Engineer: The target is the addiction module antitoxin RelB, from bacteria: MTYRLLYHPLVAEDIENLPENIKDRLQGAIEKRLAPDPVRAGRPLKQSLAGHRKMRVGDYRVIYRVLGDAIMVLKIGHRKDVYTKVKQRLISKPV

The starting binder is a nanobody: QVQLVESGGGLVQPGRSLRLSCAASGYSISDQLGAWYRQAPGKQRELVASINFLGETHYADSVKGRFTISRDNGKNTVYLQMNSLKPEDTAVYYCNVDLFRYWGQGTQVTVSS

In silico complex, binder last:
């Protein structure tokens, strides 16, 4: 594992009520895909989210940013609303 | 083997304070997200507070202004200071470190006359 994983404090809330099988899939994807190779794990975002990336895990998205030797995970959410909600998060509690 | 041991729970009267501690062993909390959750009987577990590697915090609306999460990396410990306790704060409180990975066994907090 080459990158350190760091989390926005609201990510604990993002996963709070997810089913355990979904949490297991997210954990596996983060540890086995994201941490070893964050550039290949996801795609860059554009416009107001430029500098951030997304990794797809089923219907969920992990929104993150690469910071040197670390990955800052900013939000985990359903594809239908994650982008709107991460924009709101970055305005109200920027990292 | 990683262990998280919660302490500081108990029975207190409304309006009083408690301080919960979560001491980690076998795992450094320095870069990790620390959190406290609580679960009352018959309810879903809910996030109470979290603190990340930069000291940035988040609180549930029901505890804002009354509870304070903190950490001491030298003692490898996460704390929850609970002031102005109310009967609705009665629950088992669980410590969590590293988001998906480590959970304590819980400490009971009961707020009652």
């Amino acid at each position: 594992m080459t990158y350190r994983l760091l989390y926005h404090p609201l990510v604990a809330e993002d996963i709070e009520n997810l089913p355990e099988n979904i949490k297991d899939r997210l954990q596996g994807a983060i540890e086995k895909r994201l941490a070893p190779d964050p550039v290949r794990a996801g795609r860059p975002l554009k416009q107001s989210l430029a500098g951030h990336r997304k990794m797809r895990v089923g219907d969920y998205r992990v929104i993150y940013r690469v910071l040197g030797d670390a990955i800052m995970v900013l939000k985990i959410g359903h594809r239908k609303d994650v982008y709107t909600k991460v924009k709101q998060r970055l305005i109200s509690k920027p990292v | 083997q990683v262990q998280l041991v919660e302490s500081g729970g108990g029975l207190v009267q409304p309006g009083r304070s408690l301080r919960l501690s979560c001491a980690a062993s076998g795992y450094s909390i320095s870069d990790q997200l620390g959190a406290w959750y609580r679960q009352a009987p018959g309810k879903q577990r809910e996030l109470v507070a979290s603190i990340n590697f930069l000291g940035e915090t988040h609180y549930a609306d029901s505890v804002k202004g009354r509870f304070t999460i903190s950490r001491d990396n030298g003692k490898n410990t996460v704390y929850l200071q609970m002031n102005s306790l109310k009967p609705e704060d009665t629950a088992v409180y669980y410590c969590n470190v590293d988001l998906f990975r480590y959970w304590g066994q819980g400490t009971q907090v009961t707020v009652s006359s």

Where does it sit?

Analyst: It covers the target's strand from Arg4 to Tyr7, the helix from Pro9 to Glu16, and helical residues from Lys23 to Glu31, using all three CDR loops and some framework. Numbering is sequential along each chain, with no antibody scheme. All structures and binding outcomes here are computed predictions, not measurements.

Engineer: The binder's Leu99, in CDR3, rests against target Tyr7, Val11, Ala12 and Ile15. Summarise the binding consequence of L99Y.

Analyst: Greatly reduced binding is predicted. No reliable pose emerges, so I can only infer that tyrosine is too bulky or polar for this hydrophobic patch.

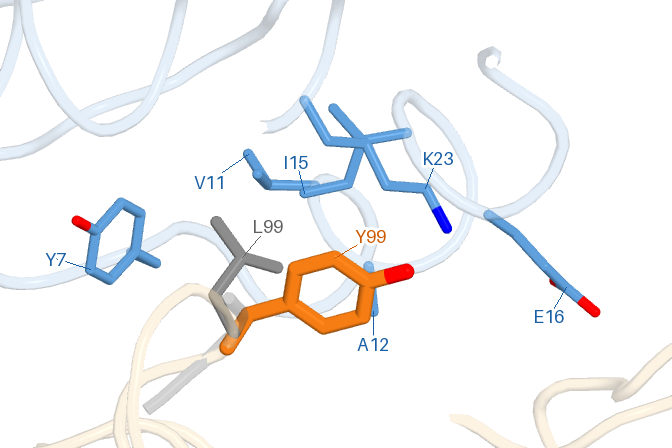
L99Y, with the old side chain gray, the new one orange, and target residues including Tyr7, Val11, Ala12 and Ile15 blue. Throughout, dashed lines are the polar contacts of just the one model drawn; the discussion ignores those that don't recur across predictions.

Engineer: His58 in CDR2 touches target Pro9 and Leu10. Does H58Q make a better or a worse binder?

Analyst: Neither; predicted binding stays comparable. Glutamine keeps the Leu10 contact and gives up Pro9, suggesting that the ring is dispensable here. The starting design remains the running best.

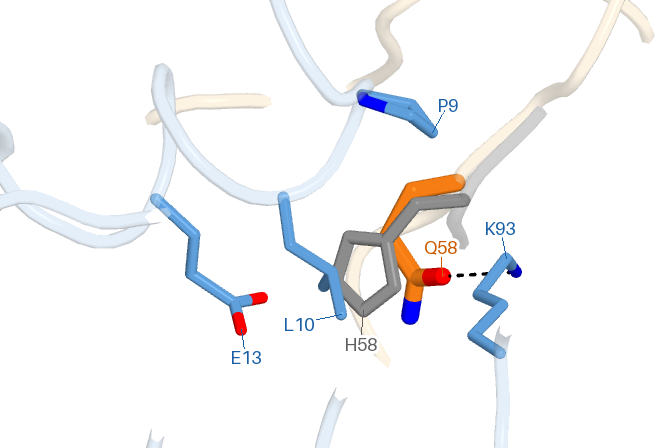
H58Q beside target Pro9, Leu10, Glu13 and Lys93.

Engineer: Asp98 in CDR3 only grazes target Tyr7. Rate D98N as positive, negative or null for affinity.

Analyst: Positive, by the prediction. Asparagine merely brushes target Gln27, but binder Arg101 gains a hydrogen bond to that residue, while binder Lys64 comes near the like-charged target Lys93. Removing a negative charge may free Arg101 to engage the target. D98N is carried forward.

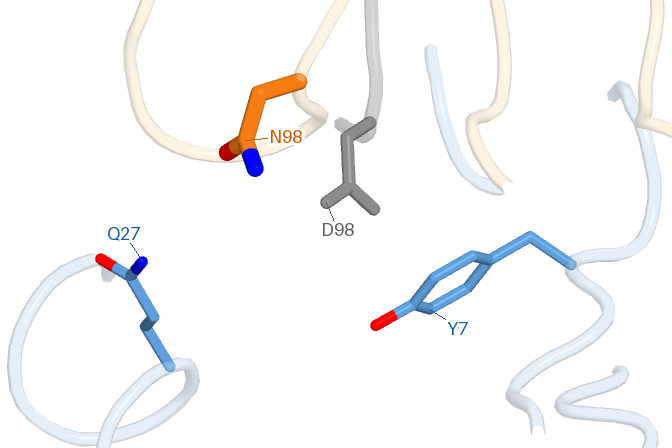
D98N with target Tyr7 and Gln27.

Engineer: Asp31 in CDR1 forms a salt bridge with target Arg4. Predict the effect of D31E on complex formation.

Analyst: Complex formation is predicted to be favoured. Glutamate keeps the salt bridge and also lies against Arg4, probably thanks to its extra methylene, although binder Arg101 loses its new hydrogen bond. The running best now carries D31E and D98N.

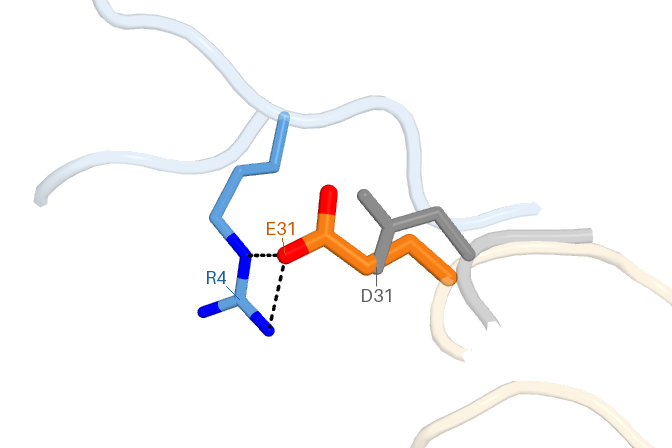
D31E beside target Arg4.

Engineer: Gln32 in CDR1 has no stable contact with the target. Rate Q32Y as a modification to binding.

Analyst: It is expected to be very harmful. Tyrosine finds no partner either, and binder Phe53 loses contact with target Leu5. The contacts do little to explain so large a drop.

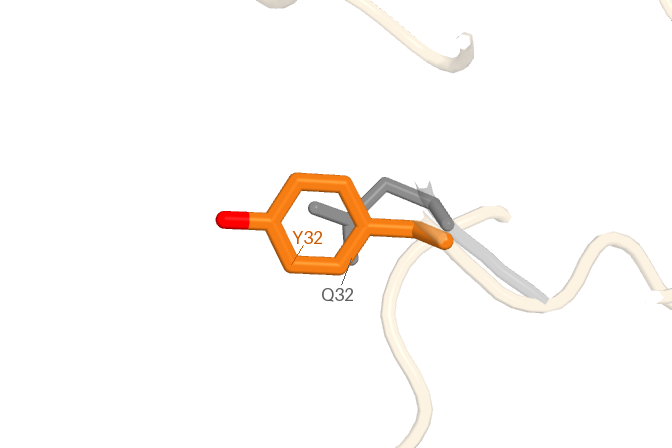
Q32Y, with no target residue close enough to draw.

Engineer: Ala35 in CDR1 just reaches target Ala12. What does A35M do to binding?

Analyst: It reduces predicted binding. Methionine settles against Ala12, and binder Tyr37 and His58 gain hydrogen bonds to target Glu16 and Glu13, respectively. However, Tyr37 loses its bond to the Ala12 backbone. The added bulk may rearrange its neighbours without improving the fit.

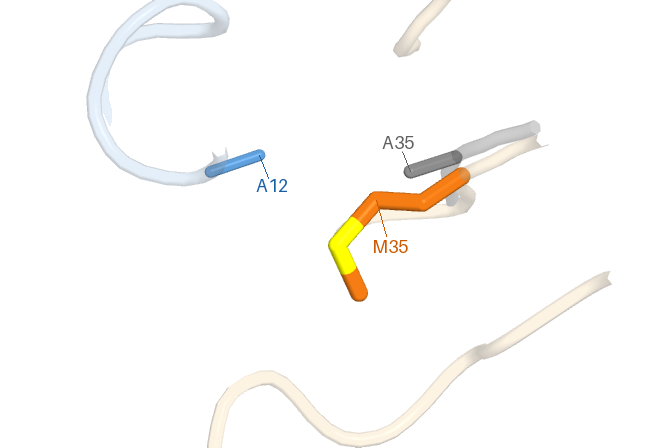
A35M next to target Ala12.

Engineer: Asn52 in CDR2 touches target Leu6 and hydrogen-bonds to the Tyr7 backbone, while binder Leu99 occupies its hydrophobic patch. Is the design with N52Q and L99F better or worse?

Analyst: A far worse binder is predicted, with no dependable pose. Glutamine could overshoot the backbone bond, or phenylalanine could crowd the patch, as tyrosine may. The two effects cannot be separated.

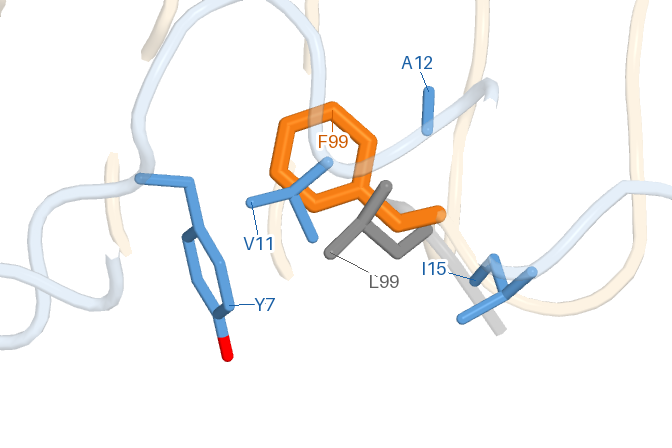
L99F among target Tyr7, Val11, Ala12 and Ile15.

Engineer: In CDR3, Phe100 contacts target Ile15, Lys23, Leu26, Gln27 and Ile30. Its neighbour Arg101 touches target Gln27 and forms a salt bridge with Glu31. How do F100P and R101T together rate for affinity?

Analyst: Strongly negative in the prediction, which cannot place the binder with confidence. The pair removes an aromatic ring and a positive charge, and proline constrains the backbone. Any of these could be responsible.

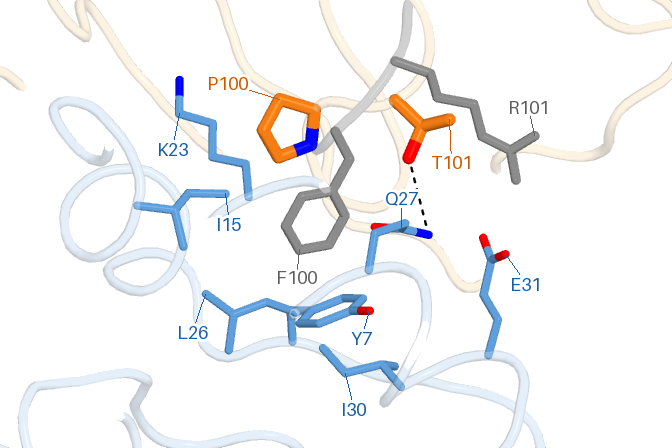
F100P and R101T with target residues including Ile15, Lys23, Gln27 and Glu31.

Engineer: Gly34 in CDR1 makes no lasting target contact. How does G34M affect complex formation?

Analyst: It is predicted to be disfavoured. Methionine makes no lasting contact either. Binder Leu33 and Tyr37 lose their hold on target Ala12, and binder Leu47 takes over from Tyr37 at target Glu16, so the effect is probably indirect.

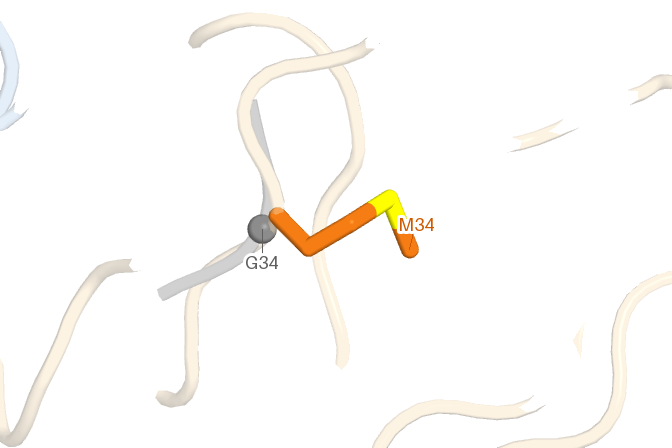
G34M, with no target residue within drawing range.

Engineer: Binder Glu31 pairs with target Arg4, while Glu56 in CDR2 skims target Pro9 and Met72. Rate the combination of E31L and E56F.

Analyst: Harmful to predicted binding. Leucine still touches Arg4 but cannot form the salt bridge, and phenylalanine meets target Val95. Losing the charge pair is a plausible cause, though neither mutation is tested alone.

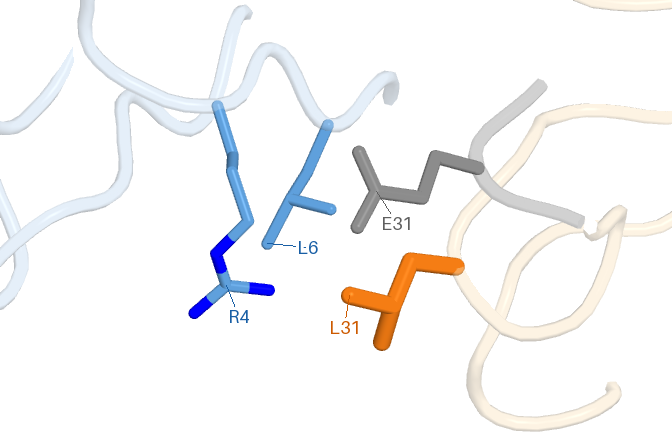
E31L near target Arg4 and Leu6.

Engineer: Leu33 in CDR1 lies against target Tyr7 and Ala12, and binder Asn52 meets target Leu6 and the Tyr7 backbone. Summarise the consequence of L33R with N52H.

Analyst: Modelled binding is much reduced, and the pose shifts. Arginine keeps only Ala12, while histidine retains the backbone bond and trades Leu6 for target Pro9. Binder Arg45 also loses a salt bridge to target Glu16. A charge on a nonpolar surface, or histidine's bulk, may displace the binder.

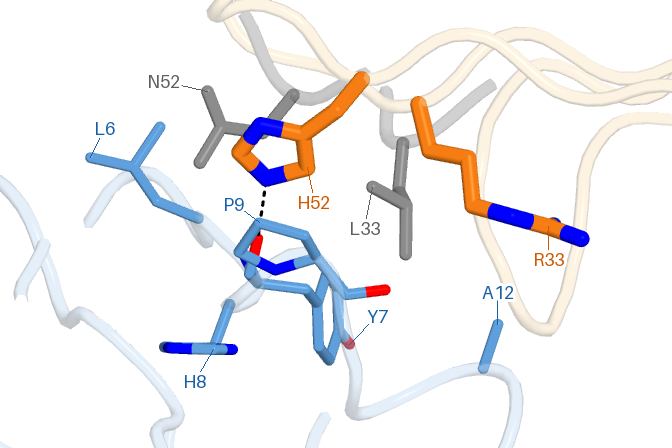
L33R and N52H with target Leu6, Tyr7, His8, Pro9 and Ala12.

Engineer: Ser50 in CDR2 sits against target Pro9 and hydrogen-bonds to its backbone. Does S50T, with L33Y at the binder's contact to Tyr7 and Ala12, give a better or a worse binder?

Analyst: A much worse one, as computed. There is no trustworthy pose to inspect, but both mutations add bulk where there may be little room.

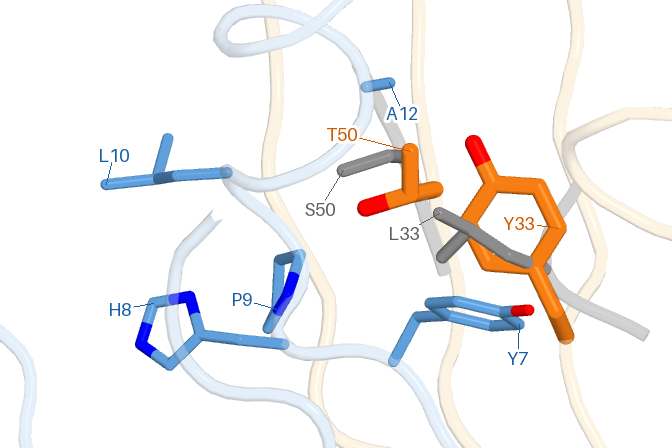
L33Y and S50T by target Tyr7, His8, Pro9, Leu10 and Ala12.

Engineer: Binder Gly34 has no stable partner, and Glu56 lightly touches target Pro9 and Met72. Is G34M with E56L positive, negative or null for affinity?

Analyst: Positive, according to the prediction. Leucine packs against target Pro9 and Lys93, while methionine still has no partner. Binder Glu31 gains contact with target Leu6, and binder Leu33 moves from target Ala12 to Pro9. Since G34M alone fares worse, the gain points to E56L, at least alongside Met34. Leucine probably suits the proline ring and lysine's hydrocarbon stem. Both mutations join the running best.

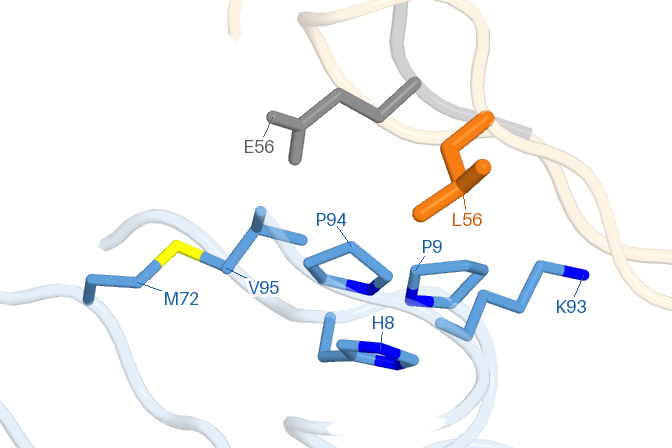
E56L with target residues including Pro9, Met72 and Lys93.

Engineer: Binder His58 now touches target Pro9, Leu10 and Glu13, hydrogen-bonding to the last. Binder Phe100 contacts target Ile15, Lys23 and Gln27. Predict complex formation with H58L and F100L.

Analyst: It is predicted to be strongly disfavoured. Leu58 loses Glu13, Leu100 loses Gln27, and binder Leu56 and Thr57 release target Lys93. Binder Arg101 regains its salt bridge to target Glu31, apparently without making up the loss. Either mutation could be to blame.

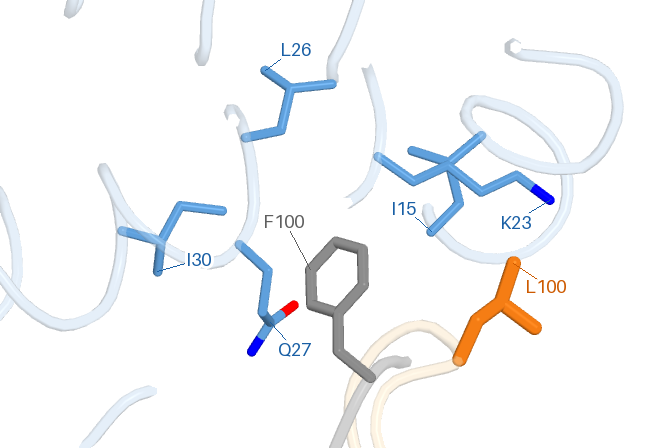
F100L facing target Ile15, Lys23, Leu26, Gln27 and Ile30.

Engineer: Binder Leu99 still sits on target Tyr7, Val11, Ala12 and Ile15. Rate L99K as a modification.

Analyst: Severely harmful to expected binding, with no convincing pose. Burying lysine's charge in that patch would probably cost it its hydration with little in return.

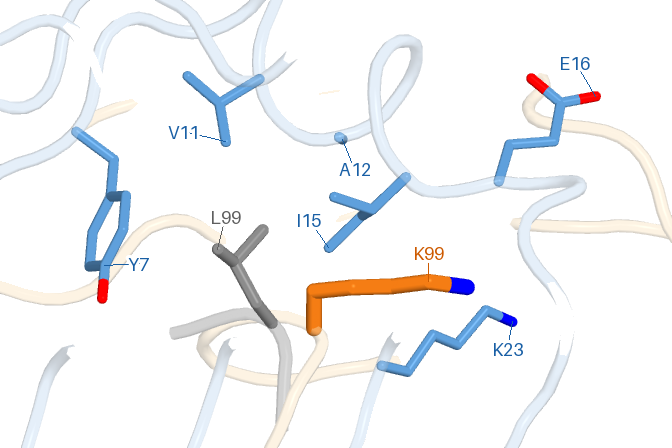
L99K with target residues including Tyr7, Val11, Ala12 and Ile15.

Engineer: Binder Leu33 touches target Tyr7 and Pro9, and binder Asn98 also leans on Tyr7. What follows from L33Y with N98M?

Analyst: Sharply reduced binding is predicted, and the binder's placement is uncertain. Both designs containing L33Y behave this way, which casts suspicion on the tyrosine without isolating it.

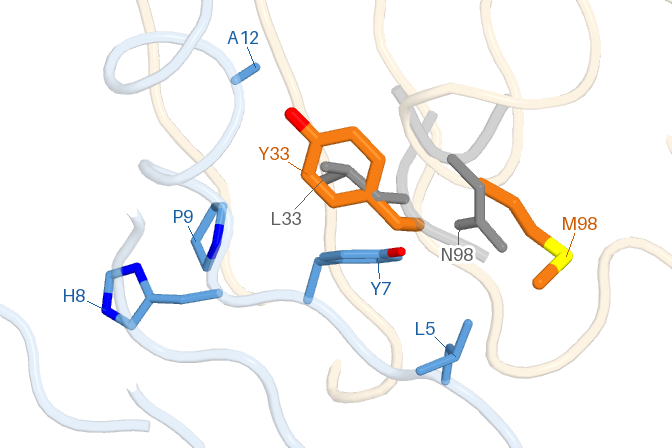
L33Y and N98M near target Leu5, Tyr7, His8, Pro9 and Ala12.

Engineer: Binder Leu56 contacts target Pro9 and Lys93, with binder Asn98 on target Tyr7. Do L56R and N98H make a better or a worse binder?

Analyst: A worse binder is predicted. Arginine keeps Pro9 but exchanges Lys93 for target Val95, bonding to its backbone, and histidine moves to target Leu5. Arginine may be avoiding lysine's like charge, though histidine could also account for the decline.

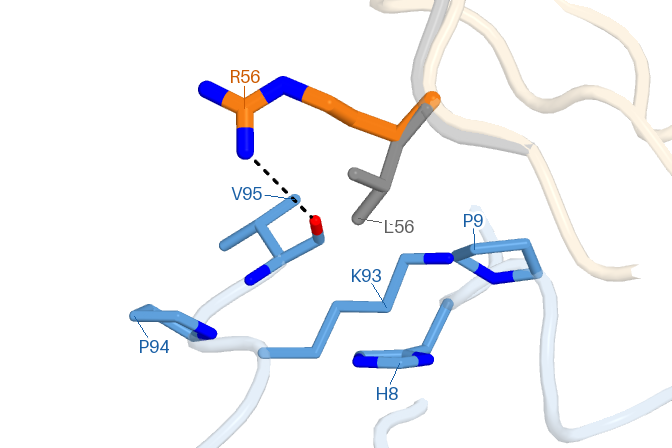
L56R beside target His8, Pro9, Lys93, Pro94 and Val95.

Engineer: Which design is best overall?

Analyst: The one carrying D31E, G34M, E56L and D98N, which has a confidently modelled interface and is predicted to bind far better than the start: QVQLVESGGGLVQPGRSLRLSCAASGYSISEQLMAWYRQAPGKQRELVASINFLGLTHYADSVKGRFTISRDNGKNTVYLQMNSLKPEDTAVYYCNVNLFRYWGQGTQVTVSS

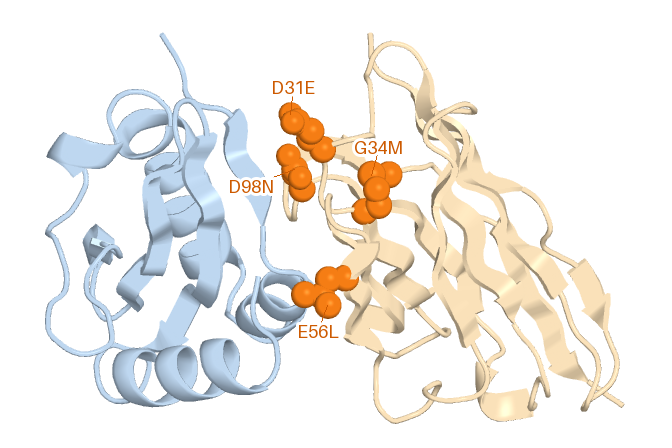
The final complex, with the target pale blue, the binder pale orange, and side chains that differ from the start as orange spheres.

Engineer: What does this target want from a binder?

Analyst: The predictions favour a closely fitted hydrophobic centre: binder Leu99 on target Tyr7, Val11, Ala12 and Ile15, flanked by binder Leu33 and Phe100. In CDR2, Ser50 and Asn52 hydrogen-bond to the target's backbone. Apart from Leu99, these residues change only in pairs, so their individual needs are less certain. Binder Leu47 and Phe53 add packing but go untested.

Around that centre, the predictions favour a binder with glutamate at 31 for target Arg4, neutral asparagine at 98, and leucine at 56 for target Pro9 and Lys93. Met34 comes along with no evidence of a benefit of its own. They argue against aromatic or charged replacements at binder positions 33 and 99, giving up the ring at 100, and adding bulk at 32 or 35.